# Design review: a nanobody against a bacterial nucleotidyl transferase domain protein

The starting design was a 117-residue nanobody (VHH) directed at a bacterial polymerase nucleotidyl transferase domain-containing protein. All structures and binding effects described here are model predictions, not experimental findings.

Target sequence: MTKGEKECIIQTIKIKNDRRKIIMRTTRKENRIIKLLSKEISEFLGDNLVSITLFGSKARGNFDKDSDIDILIVVHNKNRKIREKLYDILFNIDPYYDYRISLKLLSTFEYQKNVEMNSPFIENLNRDGVRL

Starting nanobody: QVQLAESGGGLVQPGGSLRLSCSASGGEFENYAMGWYRQAPGKQRELVASISTLGLGLTNYADSVKGRFTISRDNVEKRVYLEMNNLKPEDTAVYYCNARNRRSQYWGQGTQVTVSS

Predicted structure:
Amino acid sequence: MTKGEKECIIQTIKIKNDRRKIIMRTTRKENRIIKLLSKEISEFLGDNLVSITLFGSKARGNFDKDSDIDILIVVHNKNRKIREKLYDILFNIDPYYDYRISLKLLSTFEYQKNVEMNSPFIENLNRDGVRL
Amino acid sequence: QVQLAESGGGLVQPGGSLRLSCSASGGEFENYAMGWYRQAPGKQRELVASISTLGLGLTNYADSVKGRFTISRDNVEKRVYLEMNNLKPEDTAVYYCNARNRRSQYWGQGTQVTVSS
Repeated sequence: MTKGEKECIIQTIKIKNDRRKIIMRTTRKENRIIKLLSKEISEFLGDNLVSITLFGSKARGNFDKDSDIDILIVVHNKNRKIREKLYDILFNIDPYYDYRISLKLLSTFEYQKNVEMNSPFIENLNRDGVRL
Repeated sequence: QVQLAESGGGLVQPGGSLRLSCSASGGEFENYAMGWYRQAPGKQRELVASISTLGLGLTNYADSVKGRFTISRDNVEKRVYLEMNNLKPEDTAVYYCNARNRRSQYWGQGTQVTVSS
């Protein structure tokens, strides 16, 4: 097995495990709400969307129902209208904060700055984050 | 801006049923999520059921009432309902209608539900 083939297999396994981790780390109701939120955000953002990632304690395998569901949204271009619409989407889905969802919005510029600085946030995200 | 009025409370025996109604006036009813809270003596107010603004009828329930309580809304008549079945003494409380948007929330005056053993 060449080094490139080994890295390809490892990447494929990570992607599969990330989907399974979402199911194992969150309740059935939480998974349904996260999927709906991801779908609505993706439809709104279209080509502006780079990624949606679960992070924080739920991504690390914490099943405590009191833990926040932390969602990172990376977009090409960020402005106040986009932020307001994302919070409208969240409100329409979870108006009583039953799921304790927290949104974090970064532009690709802000995300790249974190990568270049090797911030603790990026290290934790790369280790534990689950792409949605 | 929104005024809420509850009705349908009363005294009922364990195992019985009640239907609470909340009428809304003022504001844009369709833009509000709706909820029912309850508060028993000496306890904090708790959310028992909620229904979203999306028109898809996304609902959520406290674990203690799942399978027994049903929330619904009528956007034409501007009403929200709480159907309560198989009532227990633990359900005894003042029940409050709640309406909210992103900036504000509004409360009714409450209606007493008493389940006596």

Residues are numbered sequentially along each chain, not by an antibody scheme. The nanobody sat over a target loop, surrounding its Tyr96 with Gly35, Tyr37, Leu47, Ser50, Asn98 and Arg100. CDR2 reached the target's Leu36, Asn92 and Ile93, while CDR3 met the helix carrying Glu84, Tyr87, Asp88 and Phe91. Each design was built on and compared with the best so far, called the template.

## 1. L58T and N98S

The binder's Leu58 (CDR2) rested against the target's Leu36 and Ile93, and its Asn98 (CDR3) lay against and hydrogen-bonded to target Tyr96. The variant was predicted to perform far worse than the template and was dropped. It could not be placed reliably. Shortening both side chains may have cost nonpolar contact and hydrogen bonding, but their effects were not separated.

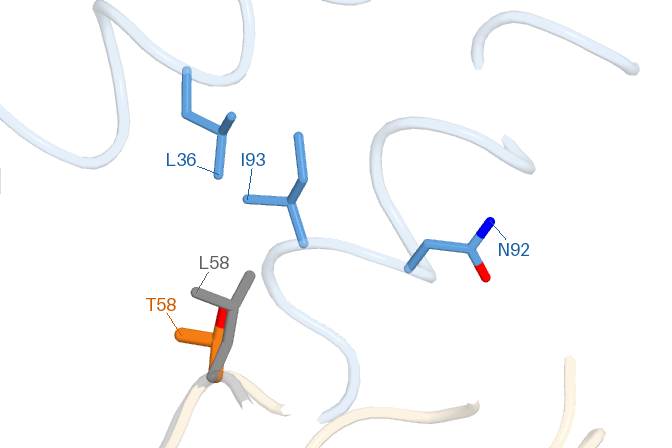
L58T laid onto the earlier pose near target Leu36, Asn92 and Ile93, with the old side chain gray, the new one orange and target residues blue. Here and below, any dashes link polar atoms that lie close in one sampled model; the text follows the consensus of the predictions, so the two can differ.

## 2. S50F

The binder's Ser50 (CDR2) sat against target Tyr96. In the model, S50F strongly disfavored binding, and the template stayed. No dependable pose emerged, probably because a phenyl ring could not fit in space already occupied by the target's tyrosine.

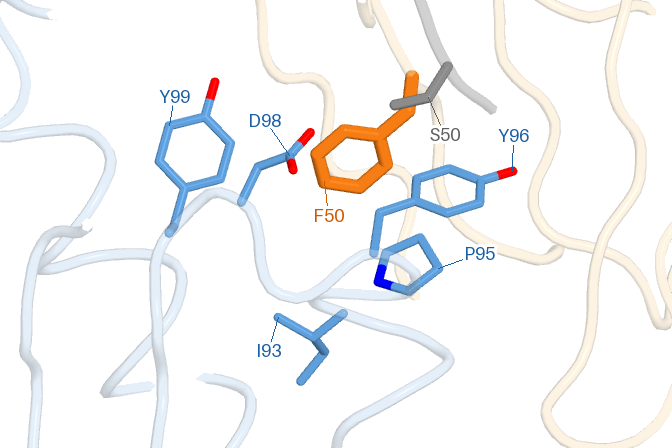
S50F beside target Pro95, Tyr96, Asp98 and Tyr99.

## 3. L54K and R102L

The binder's Leu54 (CDR2) had no lasting contact, whereas its Arg102 (CDR3) formed salt bridges with target Glu84 and Asp88 and lay along Tyr87 and Phe91. Carrying both substitutions, the binder was impaired in predicted binding and was set aside. Its placement was uncertain. Branched leucine may have followed the helix poorly, or the new lysine may have been responsible.

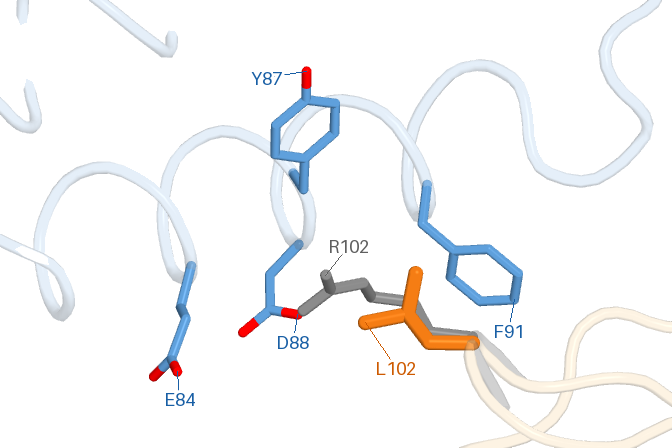
R102L near target Glu84, Tyr87, Asp88 and Phe91.

## 4. R102M

This substitution changed only the binder's Arg102, with its salt bridges and aromatic neighbors. R102M left computed binding about as it was and was not adopted. Methionine kept only the contact with target Phe91, while binder Asp63 gained a salt bridge to target Lys65. Either the new pair compensated, or a flexible chain against Phe91 mattered more than charge.

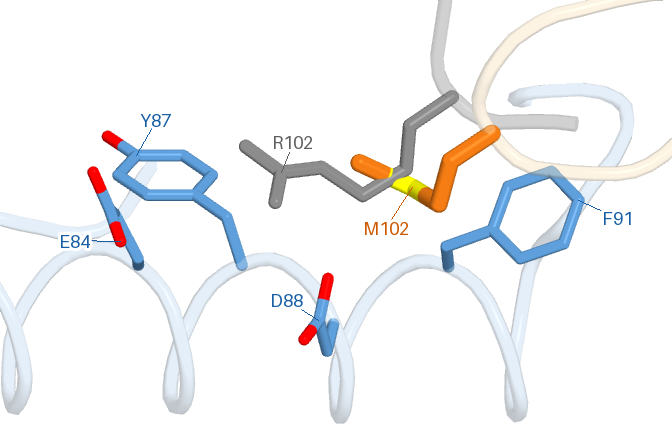
R102M near target Glu84, Tyr87, Asp88 and Phe91.

## 5. N101T

The binder's Asn101 (CDR3) only grazed target Phe91. Against the template, the predicted advantage went to N101T by a large margin, and it became the template. Threonine made no closer contact. However, binder Asn60 gained a hydrogen bond and side-chain contact with target Tyr99, and binder Lys66 no longer sat near the like-charged target Lys29. The β-branched residue may have settled CDR3 and adjusted the whole pose.

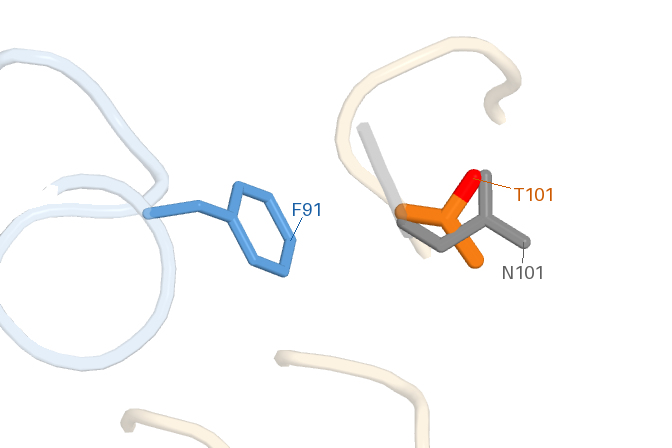
N101T near target Phe91, with the old binder laid onto the new pose.

## 6. R100K

The binder's Arg100 (CDR3) lay across target Phe91 and Tyr96 and hydrogen-bonded to the Pro95 backbone. The variant was expected to perform on par with the template, which was retained. Lysine reproduced these contacts, and binder Ala33 also reached target Phe91. A long aliphatic stem with a positive, hydrogen-donating tip apparently sufficed.

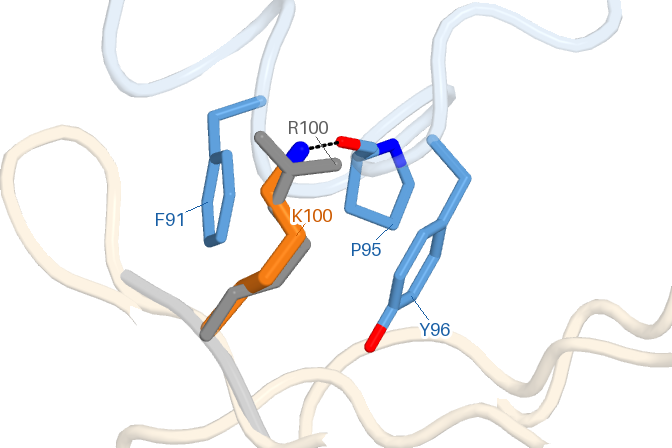
R100K against target Phe91, Pro95 and Tyr96.

## 7. G55K and G57P

Neither of the binder's CDR2 glycines, Gly55 and Gly57, touched the target consistently. Together the substitutions favored modelled binding, and both were carried forward. The new residues also stayed clear of the target, and binder Leu56 lost contact with target Asn92 and Ile93, so the contacts did not explain the gain. Replacing flexible glycines may have stiffened the loop.

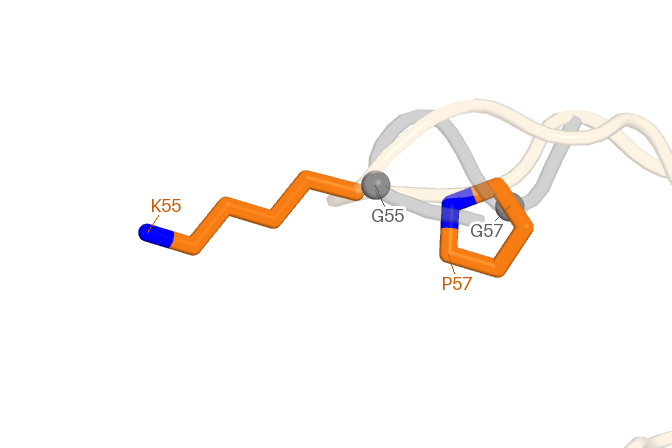
G55K and G57P, with no target residue close enough to be drawn.

## 8. A33V

The binder's Ala33 (CDR1) rested on target Pro95. Carrying A33V, the binder was greatly impaired in predicted binding, and the template stood.

Valine touched target Phe91, Asn92 and Pro95. Binder Tyr37 gained a hydrogen bond to target Tyr96, and binder Leu54 reached target Leu36 and Glu40. However, hydrogen bonds from binder Gly35 to target Tyr96 and binder Ser50 to target Asp98 disappeared, as did binder Ser52's contact with target Pro95. The extra bulk probably pushed the target loop out of its seat.

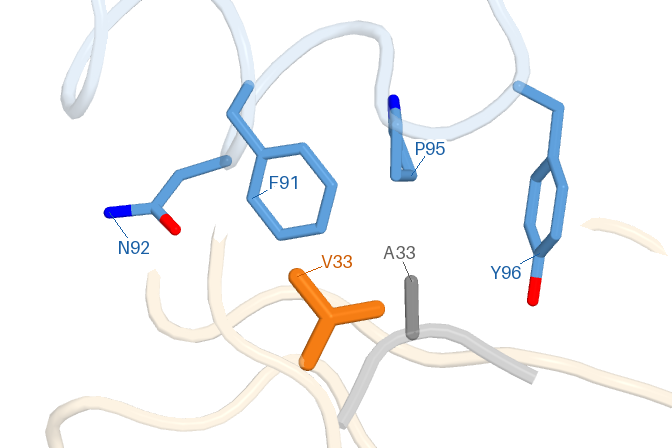
A33V among target Phe91, Asn92, Pro95 and Tyr96.

## 9. A33P and G35F

In the binder's CDR1, Ala33 met target Pro95, and the Gly35 backbone hydrogen-bonded to target Tyr96. The pair sharply weakened computed binding and was discarded. The model found no convincing arrangement. Proline could have distorted the strand, and phenylalanine could have filled the space for the target's tyrosine.

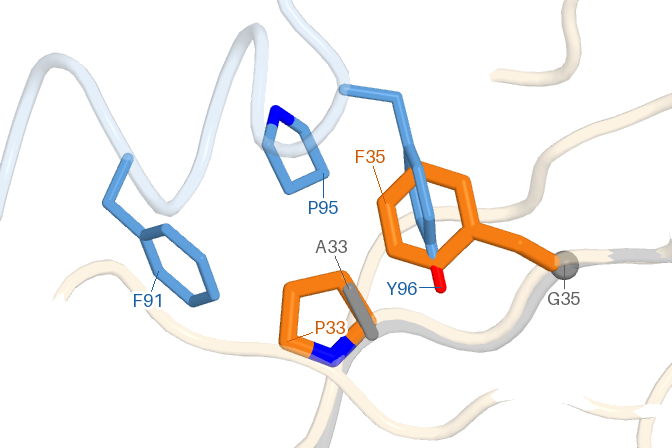
A33P and G35F laid onto the earlier pose near target Phe91, Pro95 and Tyr96.

## 10. A99V and R100Q

In the binder's CDR3, Ala99 brushed target Tyr96, while Arg100 covered target Phe91 and Tyr96 and bonded to the Pro95 backbone. The predicted advantage stayed with the template. Valine remained peripheral, and glutamine kept the aromatic contacts but lost the hydrogen bond. That loss was a plausible cause, since lysine had preserved the bond, although valine may have contributed.

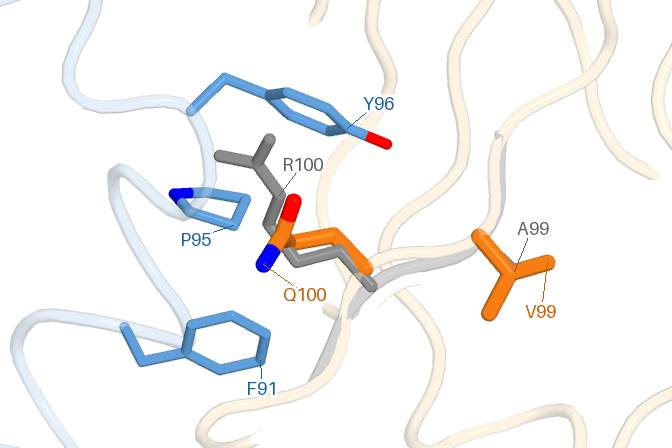
R100Q and A99V near target Phe91, Pro95 and Tyr96, with the old binder laid onto the new pose.

## 11. E28D

The binder's Glu28 (CDR1) made no persistent contact with the target. The variant performed about as well as the template in the model and was not kept. Aspartate likewise stayed out of the interface, where shortening an acidic side chain would be expected to matter little.

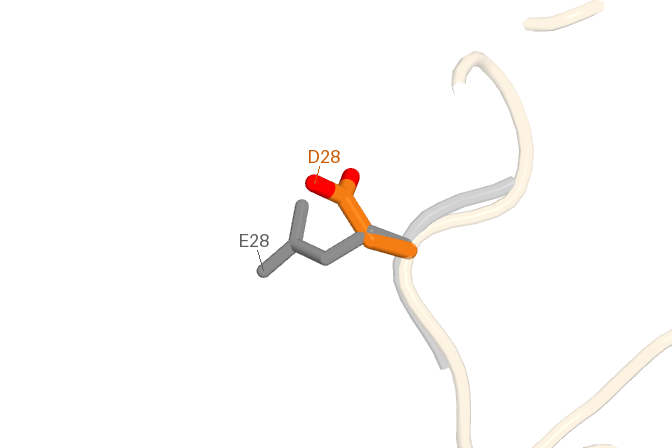
E28D, with no target residue near enough to be drawn.

## 12. R100P

The binder's Arg100 joined contact with target Phe91 and Tyr96 to a hydrogen bond with the Pro95 backbone. R100P heavily disfavored predicted binding and was dropped.

Proline touched all three residues but could not donate that bond. Binder Ser52, Thr53 and Arg103 also lost their respective links to target Pro95, Asn92 and Glu84. Its rigid ring probably reshaped CDR3 and disturbed the wider interface.

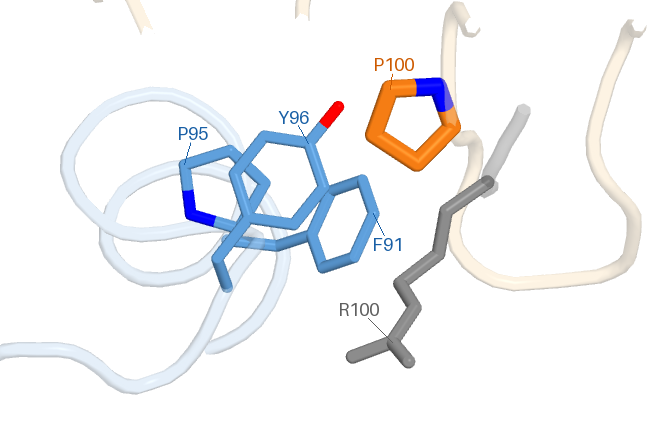
R100P against target Phe91, Pro95 and Tyr96.

## 13. S52N and R103T

The binder's Ser52 (CDR2) touched target Pro95, and its Arg103 (CDR3) formed a salt bridge with target Glu84. With both substitutions, computed binding was essentially unchanged, and the template remained.

Asparagine kept the contact and added hydrogen bonds to the backbone of target Asn92 and Ile93. Threonine did not engage the target, and binder Arg102 also lost its bonds to target Glu84. Gains and losses may have cancelled.

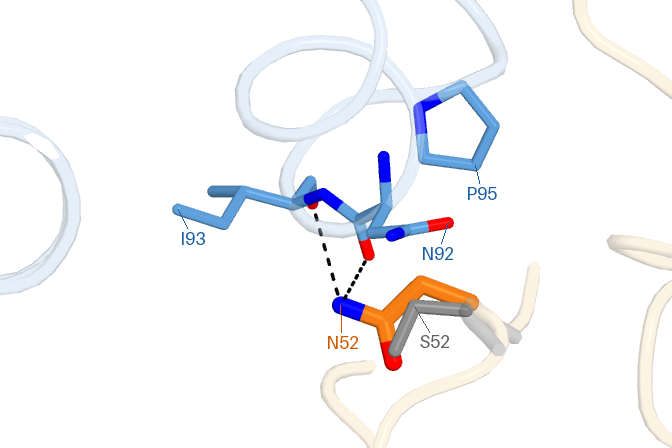
S52N beside target Asn92, Ile93 and Pro95.

## 14. S50G and T53S

In the binder's CDR2, Ser50 touched target Tyr96 and hydrogen-bonded to Asp98, while Thr53 hydrogen-bonded to target Asn92. The substitutions weakened predicted binding and were not retained.

Both smaller residues made only glancing contact. Binder Asn60 lost target Tyr99, and binder Asn98 lost its backbone bond to target Tyr96. New links from binder Met34 to target Tyr96 and binder Arg103 to target Asp88 apparently could not offset a looser fit.

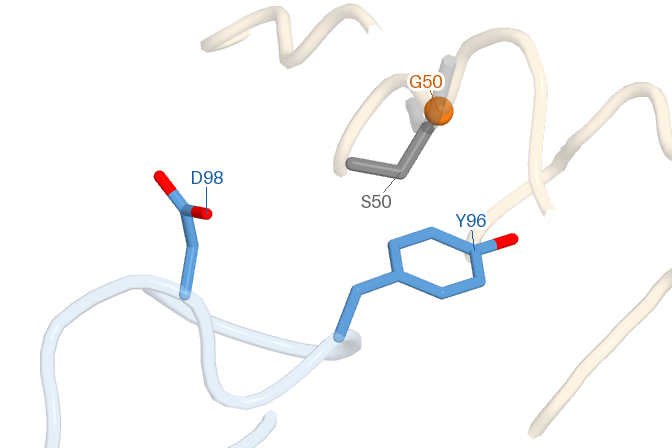
S50G near target Tyr96 and Asp98.

## 15. L58I

In the current template, the binder's Leu58 touched only target Ile93. The modelled comparison gave the advantage to L58I, which was kept. Isoleucine held that contact and added target Ile33, suggesting that its branching better fitted the nonpolar patch between the two helices.

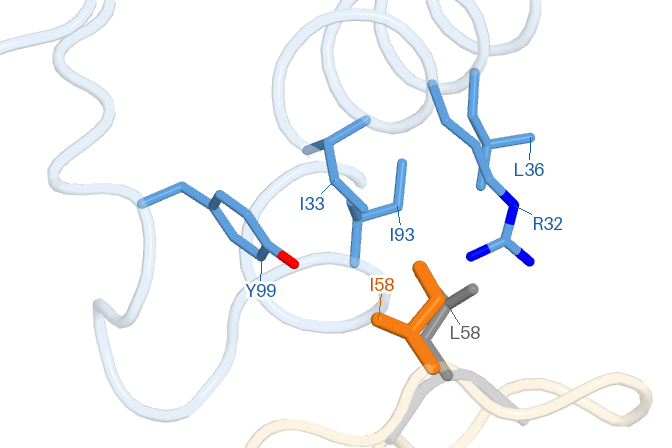
L58I among target Arg32, Ile33, Leu36, Ile93 and Tyr99.

## The final design and what the target wants

The best design combined N101T, G55K, G57P and L58I. It had a confidently modelled interface and far better predicted binding than the start.

Final nanobody: QVQLAESGGGLVQPGGSLRLSCSASGGEFENYAMGWYRQAPGKQRELVASISTLKLPITNYADSVKGRFTISRDNVEKRVYLEMNNLKPEDTAVYYCNARTRRSQYWGQGTQVTVSS

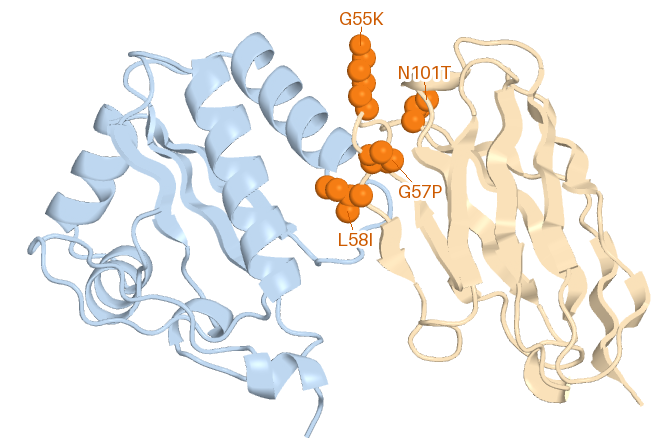
The final complex, with the target pale blue, the binder pale orange and side chains that differ from the start as orange spheres.

The predictions favored a close fit around the target's Pro95 and Tyr96. On the binder, that meant small Ala33, Gly35 and Ser50, with Tyr37, Leu47 and Asn98 completing the pocket. Position 100 suited arginine or lysine, long enough to cross the target's aromatic rings and bond to its backbone. Binder Thr53 and Asn60 supplied flanking hydrogen bonds to target Asn92 and Tyr99.

The model also preferred isoleucine at binder position 58, against target Ile33 and Ile93. Away from close contact, it favored Thr101 and the Lys55 and Pro57 pair, possibly for loop shape. Binder position 102 accepted arginine or methionine against target Phe91, and the salt bridges to target Glu84 and Asp88 appeared replaceable.

The predictions argued against added bulk at binder positions 33 and 50, proline at 100, and probably a large residue at 35. Extra contacts did not make up for disturbing the hydrogen bonds around the target loop.